Student: The target is the Shewanella chaperone TorD: MKAALDKNQLEEYQGLACILHNVLFFDPNESLINGFIQHDVISSWPDFSGTKSEQEAKDRVQRYLEAWAPEQLLSLKLDYAQLFYGPGEPKAAPWGSVYLSERQLLNGESTQALMQFYQDRQVTFELDSNQPVDHLGLYFAVLDQIFAQLQQDNSEALRQNAILLLQQHLLPWSGRCLEFMYEYAQTDFYKGIAILTQNYLDEISKVLNVVPLTKQLFR

The starting minibinder is: VIKLEPMDPPAMFRLFLRRLIREILEELAEEGASEEEIEEVEEELEELKEEIAEPYEAAWEAERRRRR

Predicted complex (target, then binder):
Amino acid sequence: MKAALDKNQLEEYQGLACILHNVLFFDPNESLINGFIQHDVISSWPDFSGTKSEQEAKDRVQRYLEAWAPEQLLSLKLDYAQLFYGPGEPKAAPWGSVYLSERQLLNGESTQALMQFYQDRQVTFELDSNQPVDHLGLYFAVLDQIFAQLQQDNSEALRQNAILLLQQHLLPWSGRCLEFMYEYAQTDFYKGIAILTQNYLDEISKVLNVVPLTKQLFR
Amino acid sequence: VIKLEPMDPPAMFRLFLRRLIREILEELAEEGASEEEIEEVEEELEELKEEIAEPYEAAWEAERRRRR
């Protein structure tokens, strides 16, 4: 049995999960962008794959940040809205049940399975009642918590929670969602974030030896 | 209970500090420091990181609570 992830890796994966949770789950604001600039987030973002795709994604976000002006916030909010919220059909609907159910509706059987998964592991959210638990951004909040817990107690049970979340509940659909995000994003910010998010998921899947379940996608 | 509150500024700050530590250790290796010397410096830098990051996080959390 190989030793569990070291504390430095866990801290890094937790921090990235926290950032991705905030980028994906919340409507963007100036504080988010100023944070990326002030803390030099892109230059500090690890190189996981070393591929051209990874570097191009970082360059894309960095160019957006270098050109940032407050007047761009409206267009950034509009890009977020058309990708994830509406009005109308979001271009990259951020809920797993949209991809995993034949009717492509919220709160399908996959959502109920995820709720049971969380209940069995005593994962709860302080959610506004309007968001289904299978929102893409919420998985990163859970990963943030799991990686934090692993730093305190590097247990196999906690590792299995991360593995099962990825294998059964996220990765079967997230790749299609992130492909749509990349394809339809109107800003270099969200185009680059789509690739960096996929790159992050690939990294933690590799390190945790996760093989995603194959599921039929209806979108 | 997972709280859905913005905690990205502390996470971003820690990410920046980790980059600085990595760069320092890489410079030591390029200068010929032994693996033992690098490990000792790394332990010292990790302790300093926590000393810097913890007050930042506490201040961020206090400010967030005040704005509620």
């Amino acid at each position: 049995m190989k030793a569990a992830l070291d504390k430095n890796q866990l801290e890094e994966y937790q921090g990235l999960a926290c950032i991705l949770h905030n980028v994906l789950f919340f409507d963007p604001n100036e504080s988010l962008i100023n944070g990326f600039i002030q803390h030099d987030v892109i230059s500090s973002w690890p190189d996981f794959s070393g591929t051209k795709s990874e570097q191009e994604a970082k360059d894309r976000v960095q160019r957006y940040l270098e050109a940032w002006a407050p007047e761009q916030l409206l267009s950034l909010k509009l890009d977020y809205a058309q990708l994830f919220y509406g009005p109308g059909e979001p271009k990259a609907a951020p809920w797993g049940s949209v991809y995993l159910s034949e009717r492509q509706l919220l709160n399908g059987e996959s959502t109920q399975a995820l709720m049971q998964f969380y209940q069995d592991r005593q994962v709860t959210f302080e959610l506004d009642s309007n968001q289904p638990v299978d929102h893409l951004g919420l998985y990163f909040a859970v990963l943030d918590q799991i990686f934090a817990q692993l730093q305190q107690d590097n247990s196999e049970a906690l590792r299995q929670n991360a593995i099962l979340l990825l294998q059964q509940h996220l990765l079967p659909w997230s790749g299609r969602c992130l492909e749509f995000m990349y394809e339809y994003a109107q800003t270099d910010f969200y185009k680059g974030i789509a690739i960096l998010t996929q790159n992050y998921l690939d990294e933690i899947s590799k390190v945790l030896n996760v093989v995603p379940l194959t599921k039929q996608l209806f979108r | 209970v997972i709280k859905l509150e913005p905690m990205d500024p502390p996470a971003m700050f820690r990410l920046f500090l980790r980059r600085l530590i990595r760069e320092i250790l890489e410079e030591l290796a390029e200068e010929g420091a032994s693996e033992e010397e690098i490990e000792e410096v790394e332990e010292e830098l990790e302790e300093l990181k926590e000393e810097i990051a913890e007050p930042y996080e506490a201040a961020w959390e206090a400010e967030r609570r005040r704005r509620r």

Where do they meet?

Tutor: Every structure and outcome here is a model's prediction, not a measurement. The binder's opening loop pairs backbones with target Thr124 and Glu126, placing binder Ile2 and Leu4 against hydrophobic residues. On its first helix, Met12 sits among target Ile19, Phe36 and Val41, while Arg18 lies along target Glu11 and Glu12. Its second helix reaches target Asn8, Glu11 and His39.

Student: Would D8M with M12V, in the first helix, leave binding unaffected?

Tutor: No, predicted binding drops. Binder Met12 reaches target Ile19, Gly35, Phe36, His39 and Val41; the shorter valine meets only Cys18 and Ile19. The formerly peripheral position 8 takes over Gly35 and His39, but the binder shifts and loses its backbone pairing with target Thr124. Either edit could be responsible, and the starting design remains the parent.

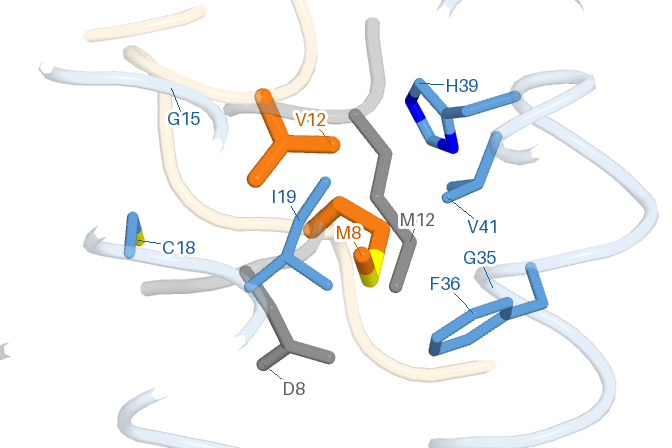
D8M and M12V near target Ile19, Phe36 and His39, with old side chains gray, new ones orange and target residues blue. Each close-up shows one of several predicted models, with close polar atoms joined by dashes; the text follows the consensus of the predictions, so the two can differ.

Student: Before I order F13V with R18E, does it hurt binding?

Tutor: Yes, predicted binding suffers badly, and no reliable placement emerges. In the parent, binder Phe13 touches target His39, and Arg18 lies along target Asn8, Glu11 and Glu12. A glutamate facing two glutamates plausibly repels them, though the smaller valine may also contribute.

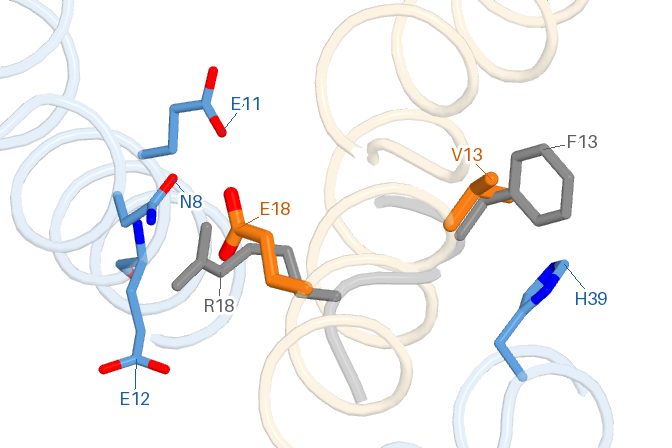
F13V and R18E with target Asn8, Glu11, Glu12 and His39.

Student: Is D8E with A11G stronger or weaker?

Tutor: Weaker in the prediction, with an uncertain binding position. Binder Asp8 only grazes the target, while Ala11 rests against target Cys18. Glycine removes that methyl group and can loosen a helix, but the two edits cannot be separated.

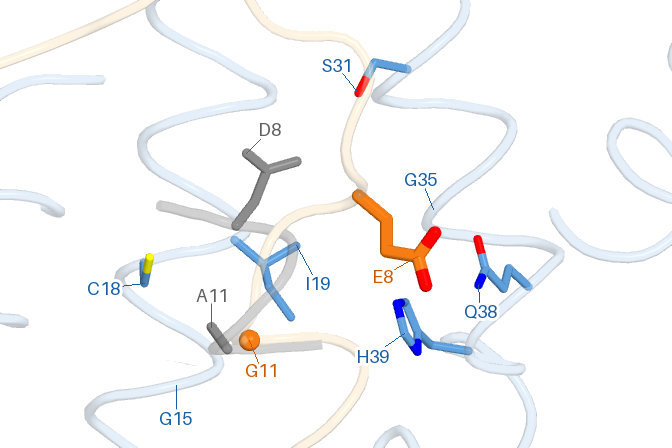
D8E and A11G laid onto the parent's pose, near target Gly15, Cys18 and Ile19.

Student: Is the binder worse than the parent after D8R with R18H?

Tutor: Yes, it is predicted to bind worse, again without a dependable pose. Histidine is shorter than binder Arg18 and mostly uncharged, so it may suit target Glu11 and Glu12 less well. The charge reversal at binder position 8 could matter too.

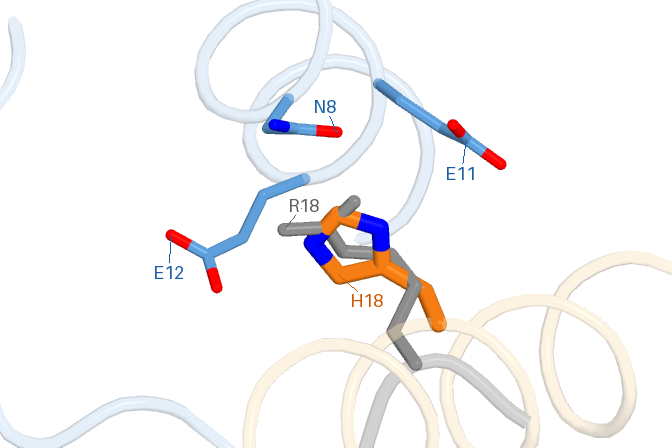
R18H beside target Asn8, Glu11 and Glu12.

Student: Does L15M gain or lose affinity?

Tutor: It loses a great deal of predicted affinity. Binder Leu15, in the first helix, nestles against target Leu16 and Ser44, and the variant cannot be placed with confidence. Methionine is also hydrophobic, so I infer that leucine's branched shape matters.

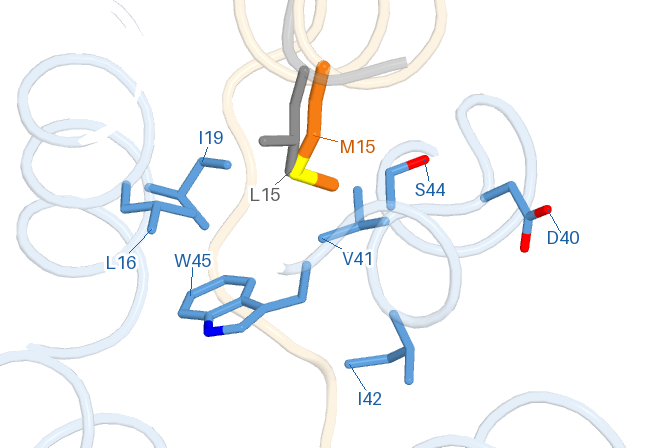
L15M laid onto the parent's pose, near target Leu16, Ser44 and Trp45.

Student: Would R22N leave binding as it is?

Tutor: No, computed binding falls. Binder Arg22 brushes target Glu12 and Ser44; asparagine brushes only Glu12, and binder Arg18 loses touch with target Glu11. Positive charge near this acidic patch may help even without close contact.

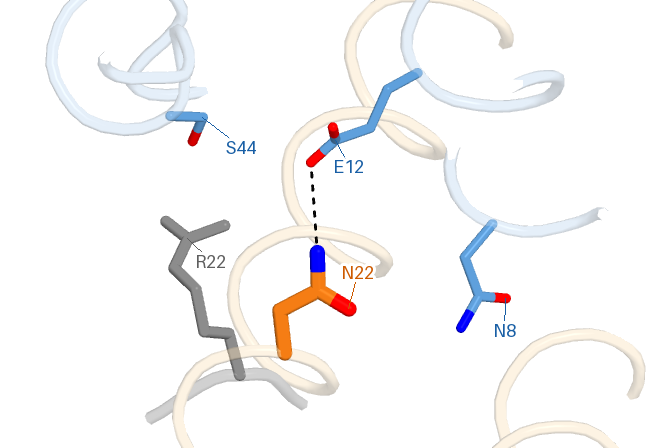
R22N near target Asn8, Glu12 and Ser44.

Student: If I order F13L with Y56F, does binding suffer?

Tutor: No, the pair is predicted to help, and this becomes the parent. Binder Leu13 keeps phenylalanine's contact with target His39. In the second helix, Phe56 lacks tyrosine's hydrogen bond to His39 and hardly reaches it. Binder Leu4 gains target His21 and Phe26, and binder Phe16 gains Asp40, while Arg18 and Arg19 shed some contact. The binder may seat better overall, but neither edit can be credited alone.

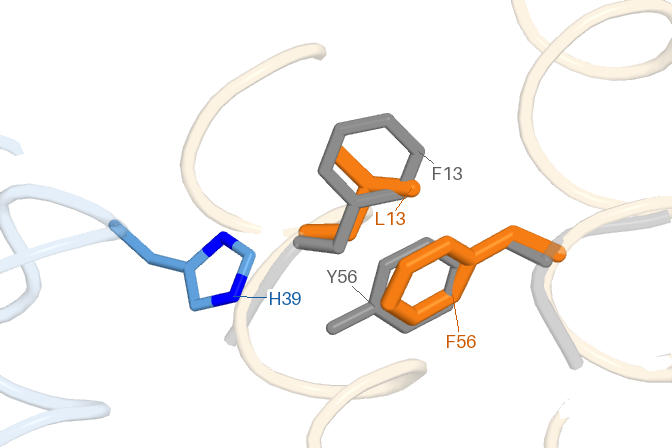
F13L and Y56F around target His39.

Student: Stronger or weaker for L4R with R19Y?

Tutor: Weaker, by prediction. Binder Leu4 lies among target His21, Phe25, Phe26, Leu127 and Leu138, a largely oily patch that arginine all but abandons. Tyr19 still touches target Ser44 but loses Arg19's hydrogen bond to it and its salt bridge with Asp40. Both losses could count.

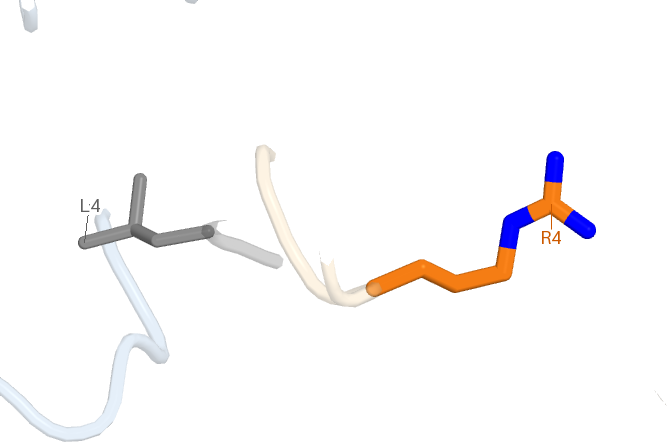
L4R with the old binder laid onto the new pose, and no target residue close enough to draw.

Student: Does D8G make a worse binder than the parent?

Tutor: No, it is predicted to bind better, and it is carried forward. In this parent, binder Asp8 touches target Cys18 and its backbone hydrogen-bonds to Asn22. Glycine keeps only the hydrogen bond. Binder Arg18 gains target Glu11 and a hydrogen bond to Asn8's backbone, while binder Leu4 trades His21 and Phe26 for Phe125. Having no side chain here may let the helix settle, which fits the poorer designs carrying methionine, glutamate or arginine, although each had another edit.

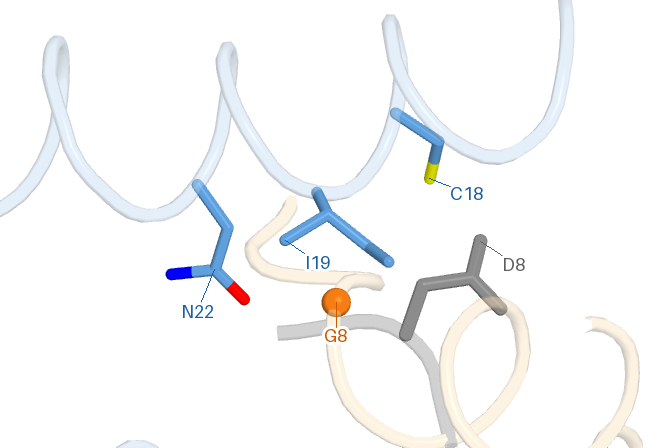
D8G beside target Cys18, Ile19 and Asn22.

Student: Does E46S, in the second helix, gain or lose affinity?

Tutor: Neither; predicted affinity is about unchanged, so the parent stays. Binder Glu46 sits near the like charge of target Glu11, whereas serine makes no lasting contact. That repulsion apparently costs little.

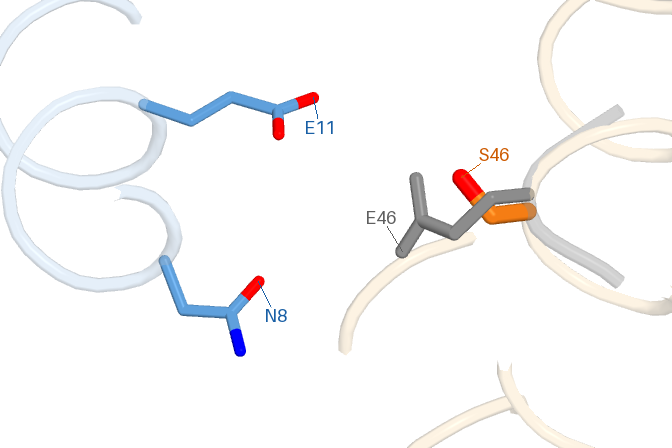
E46S near target Asn8 and Glu11.

Student: Is binding unaffected by R18Y?

Tutor: No, modelled binding drops. Tyrosine keeps binder Arg18's contacts with target Asn8, Glu11 and Glu12, including the hydrogen bond, but cannot form its salt bridge with Glu11. The bridges from binder Arg19 to target Asp40 and from binder Arg22 to target Glu12 also disappear. This single edit suggests that charge matters here, consistent with the glutamate and histidine designs.

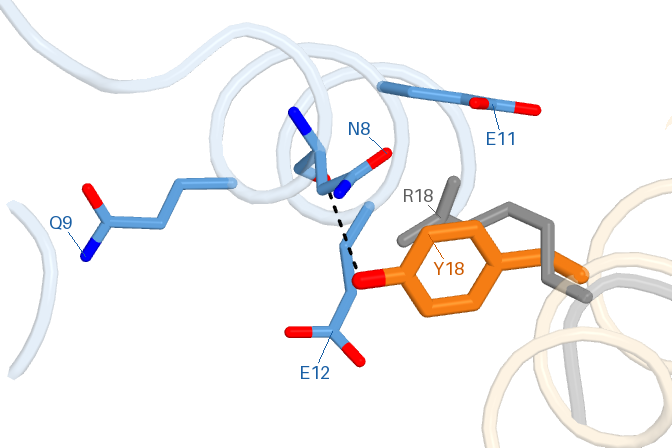
R18Y against target Asn8, Glu11 and Glu12.

Student: Before E61R with R64W goes on my order sheet, does it hurt binding?

Tutor: No, it improves predicted binding and becomes the parent. Both positions lie late in the binder's second helix, and neither holds a steady target contact before or after. Binder Ala11 gains target Ile19, but the contacts do not really explain the improvement.

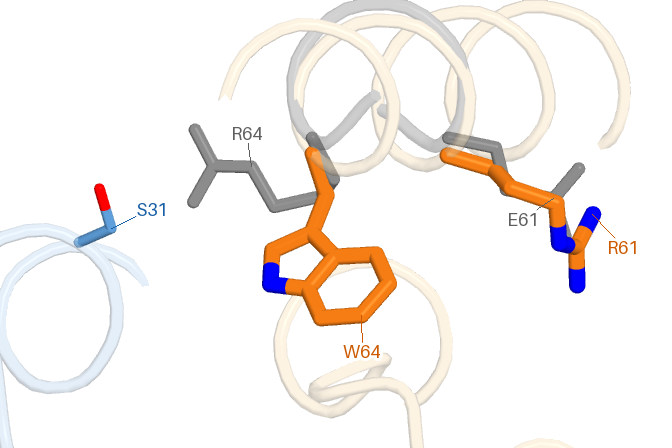
E61R and R64W with target Ser31.

Student: Which word fits L4F with E5Y, stronger or weaker?

Tutor: Much weaker, as computed. In the opening loop, binder Leu4 meets target Phe25, Phe125 and Leu138; phenylalanine keeps Leu138 and gains Leu127 but loses both aromatic partners. Position 5 only skims target His21 and Phe26 either way, and binder Trp60 loses target Ser31. The ring at position 4 may fit poorly, though Tyr5 could share the blame.

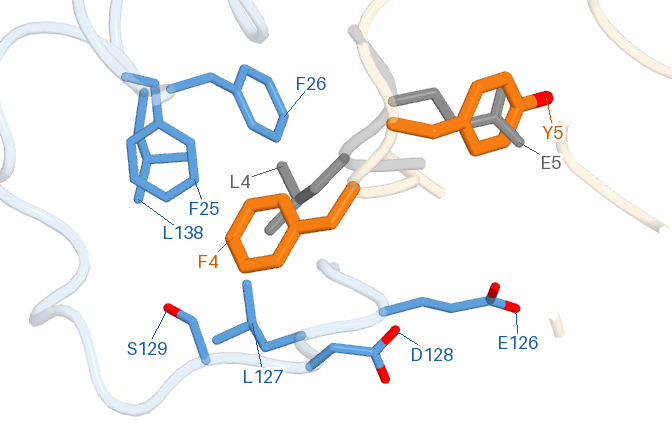
L4F and E5Y near target Phe25, Phe26, Leu127 and Leu138.

Student: Does A11G with R19E bind worse than the parent?

Tutor: Yes, far worse in the prediction, with no trustworthy pose. Binder Ala11 fits against target Gly15, Cys18 and Ile19, and binder Arg19 forms a salt bridge with target Asp40. The edits remove that methyl group and put an acid where it would face another acid. Either could be damaging.

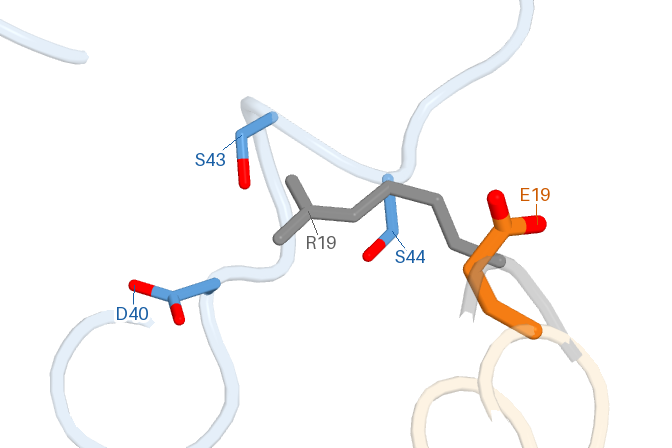
R19E near target Asp40, Ser43 and Ser44.

Student: Is affinity gained or lost with V1G?

Tutor: Neither; expected affinity is about equal, and the parent stays. Binder Val1 leans on target Glu126, while glycine only grazes Thr124 and Glu126. This terminal side chain seems to add little.

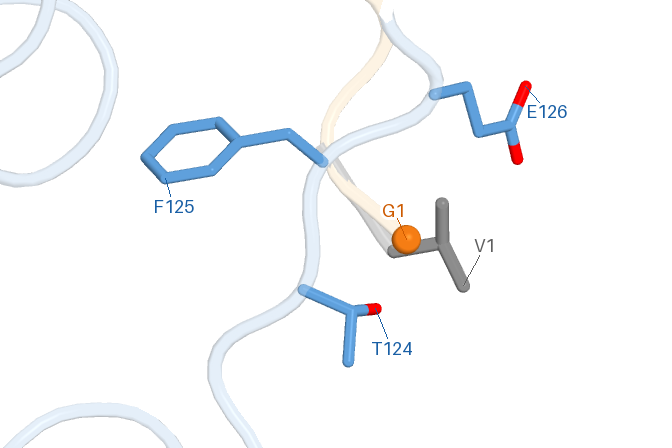
V1G beside target Thr124, Phe125 and Glu126.

Student: Which design is best overall?

Tutor: The one carrying D8G, F13L, Y56F, E61R and R64W. It is predicted to bind far better than the start, with a confidently modelled interface.

Its sequence is: VIKLEPMGPPAMLRLFLRRLIREILEELAEEGASEEEIEEVEEELEELKEEIAEPFEAAWRAEWRRRR

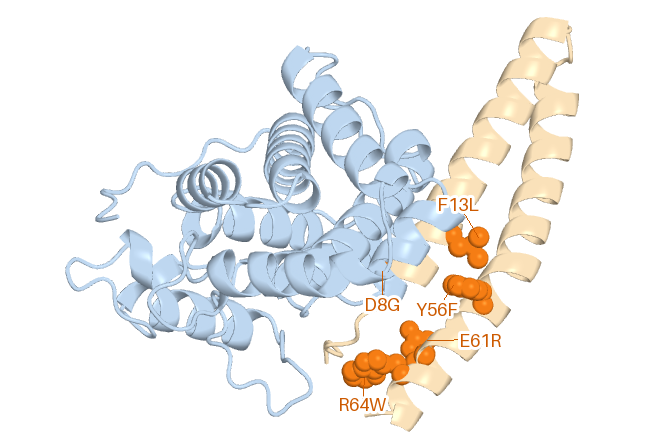
The final complex, with the target pale blue, the binder pale orange and side chains that differ from the start as orange spheres.

Student: So what does this target want from a binder?

Tutor: The predictions favor a hydrophobic core flanked by positive charge. In the binder's loop, keep Leu4 against target Phe25, Phe125 and Leu138, and keep Ile2, never varied here, pairing backbones with target Thr124 and Glu126. In the first helix, they favor glycine at 8, small Ala11, long Met12 and branched Leu15. Binder Arg18, Arg19 and Arg22 should face target Glu11, Asp40 and Glu12 respectively. Leu13 with Phe56, and Arg61 with Trp64, are favored as pairs, while binder positions 1 and 46 tolerate the smaller residues tried.

Avoid methionine at binder position 15 and giving up the charge at 18 or 22. On the less certain evidence of paired edits, also avoid arginine or phenylalanine at 4, glycine at 11, valine at 12, and tyrosine or glutamate at 19.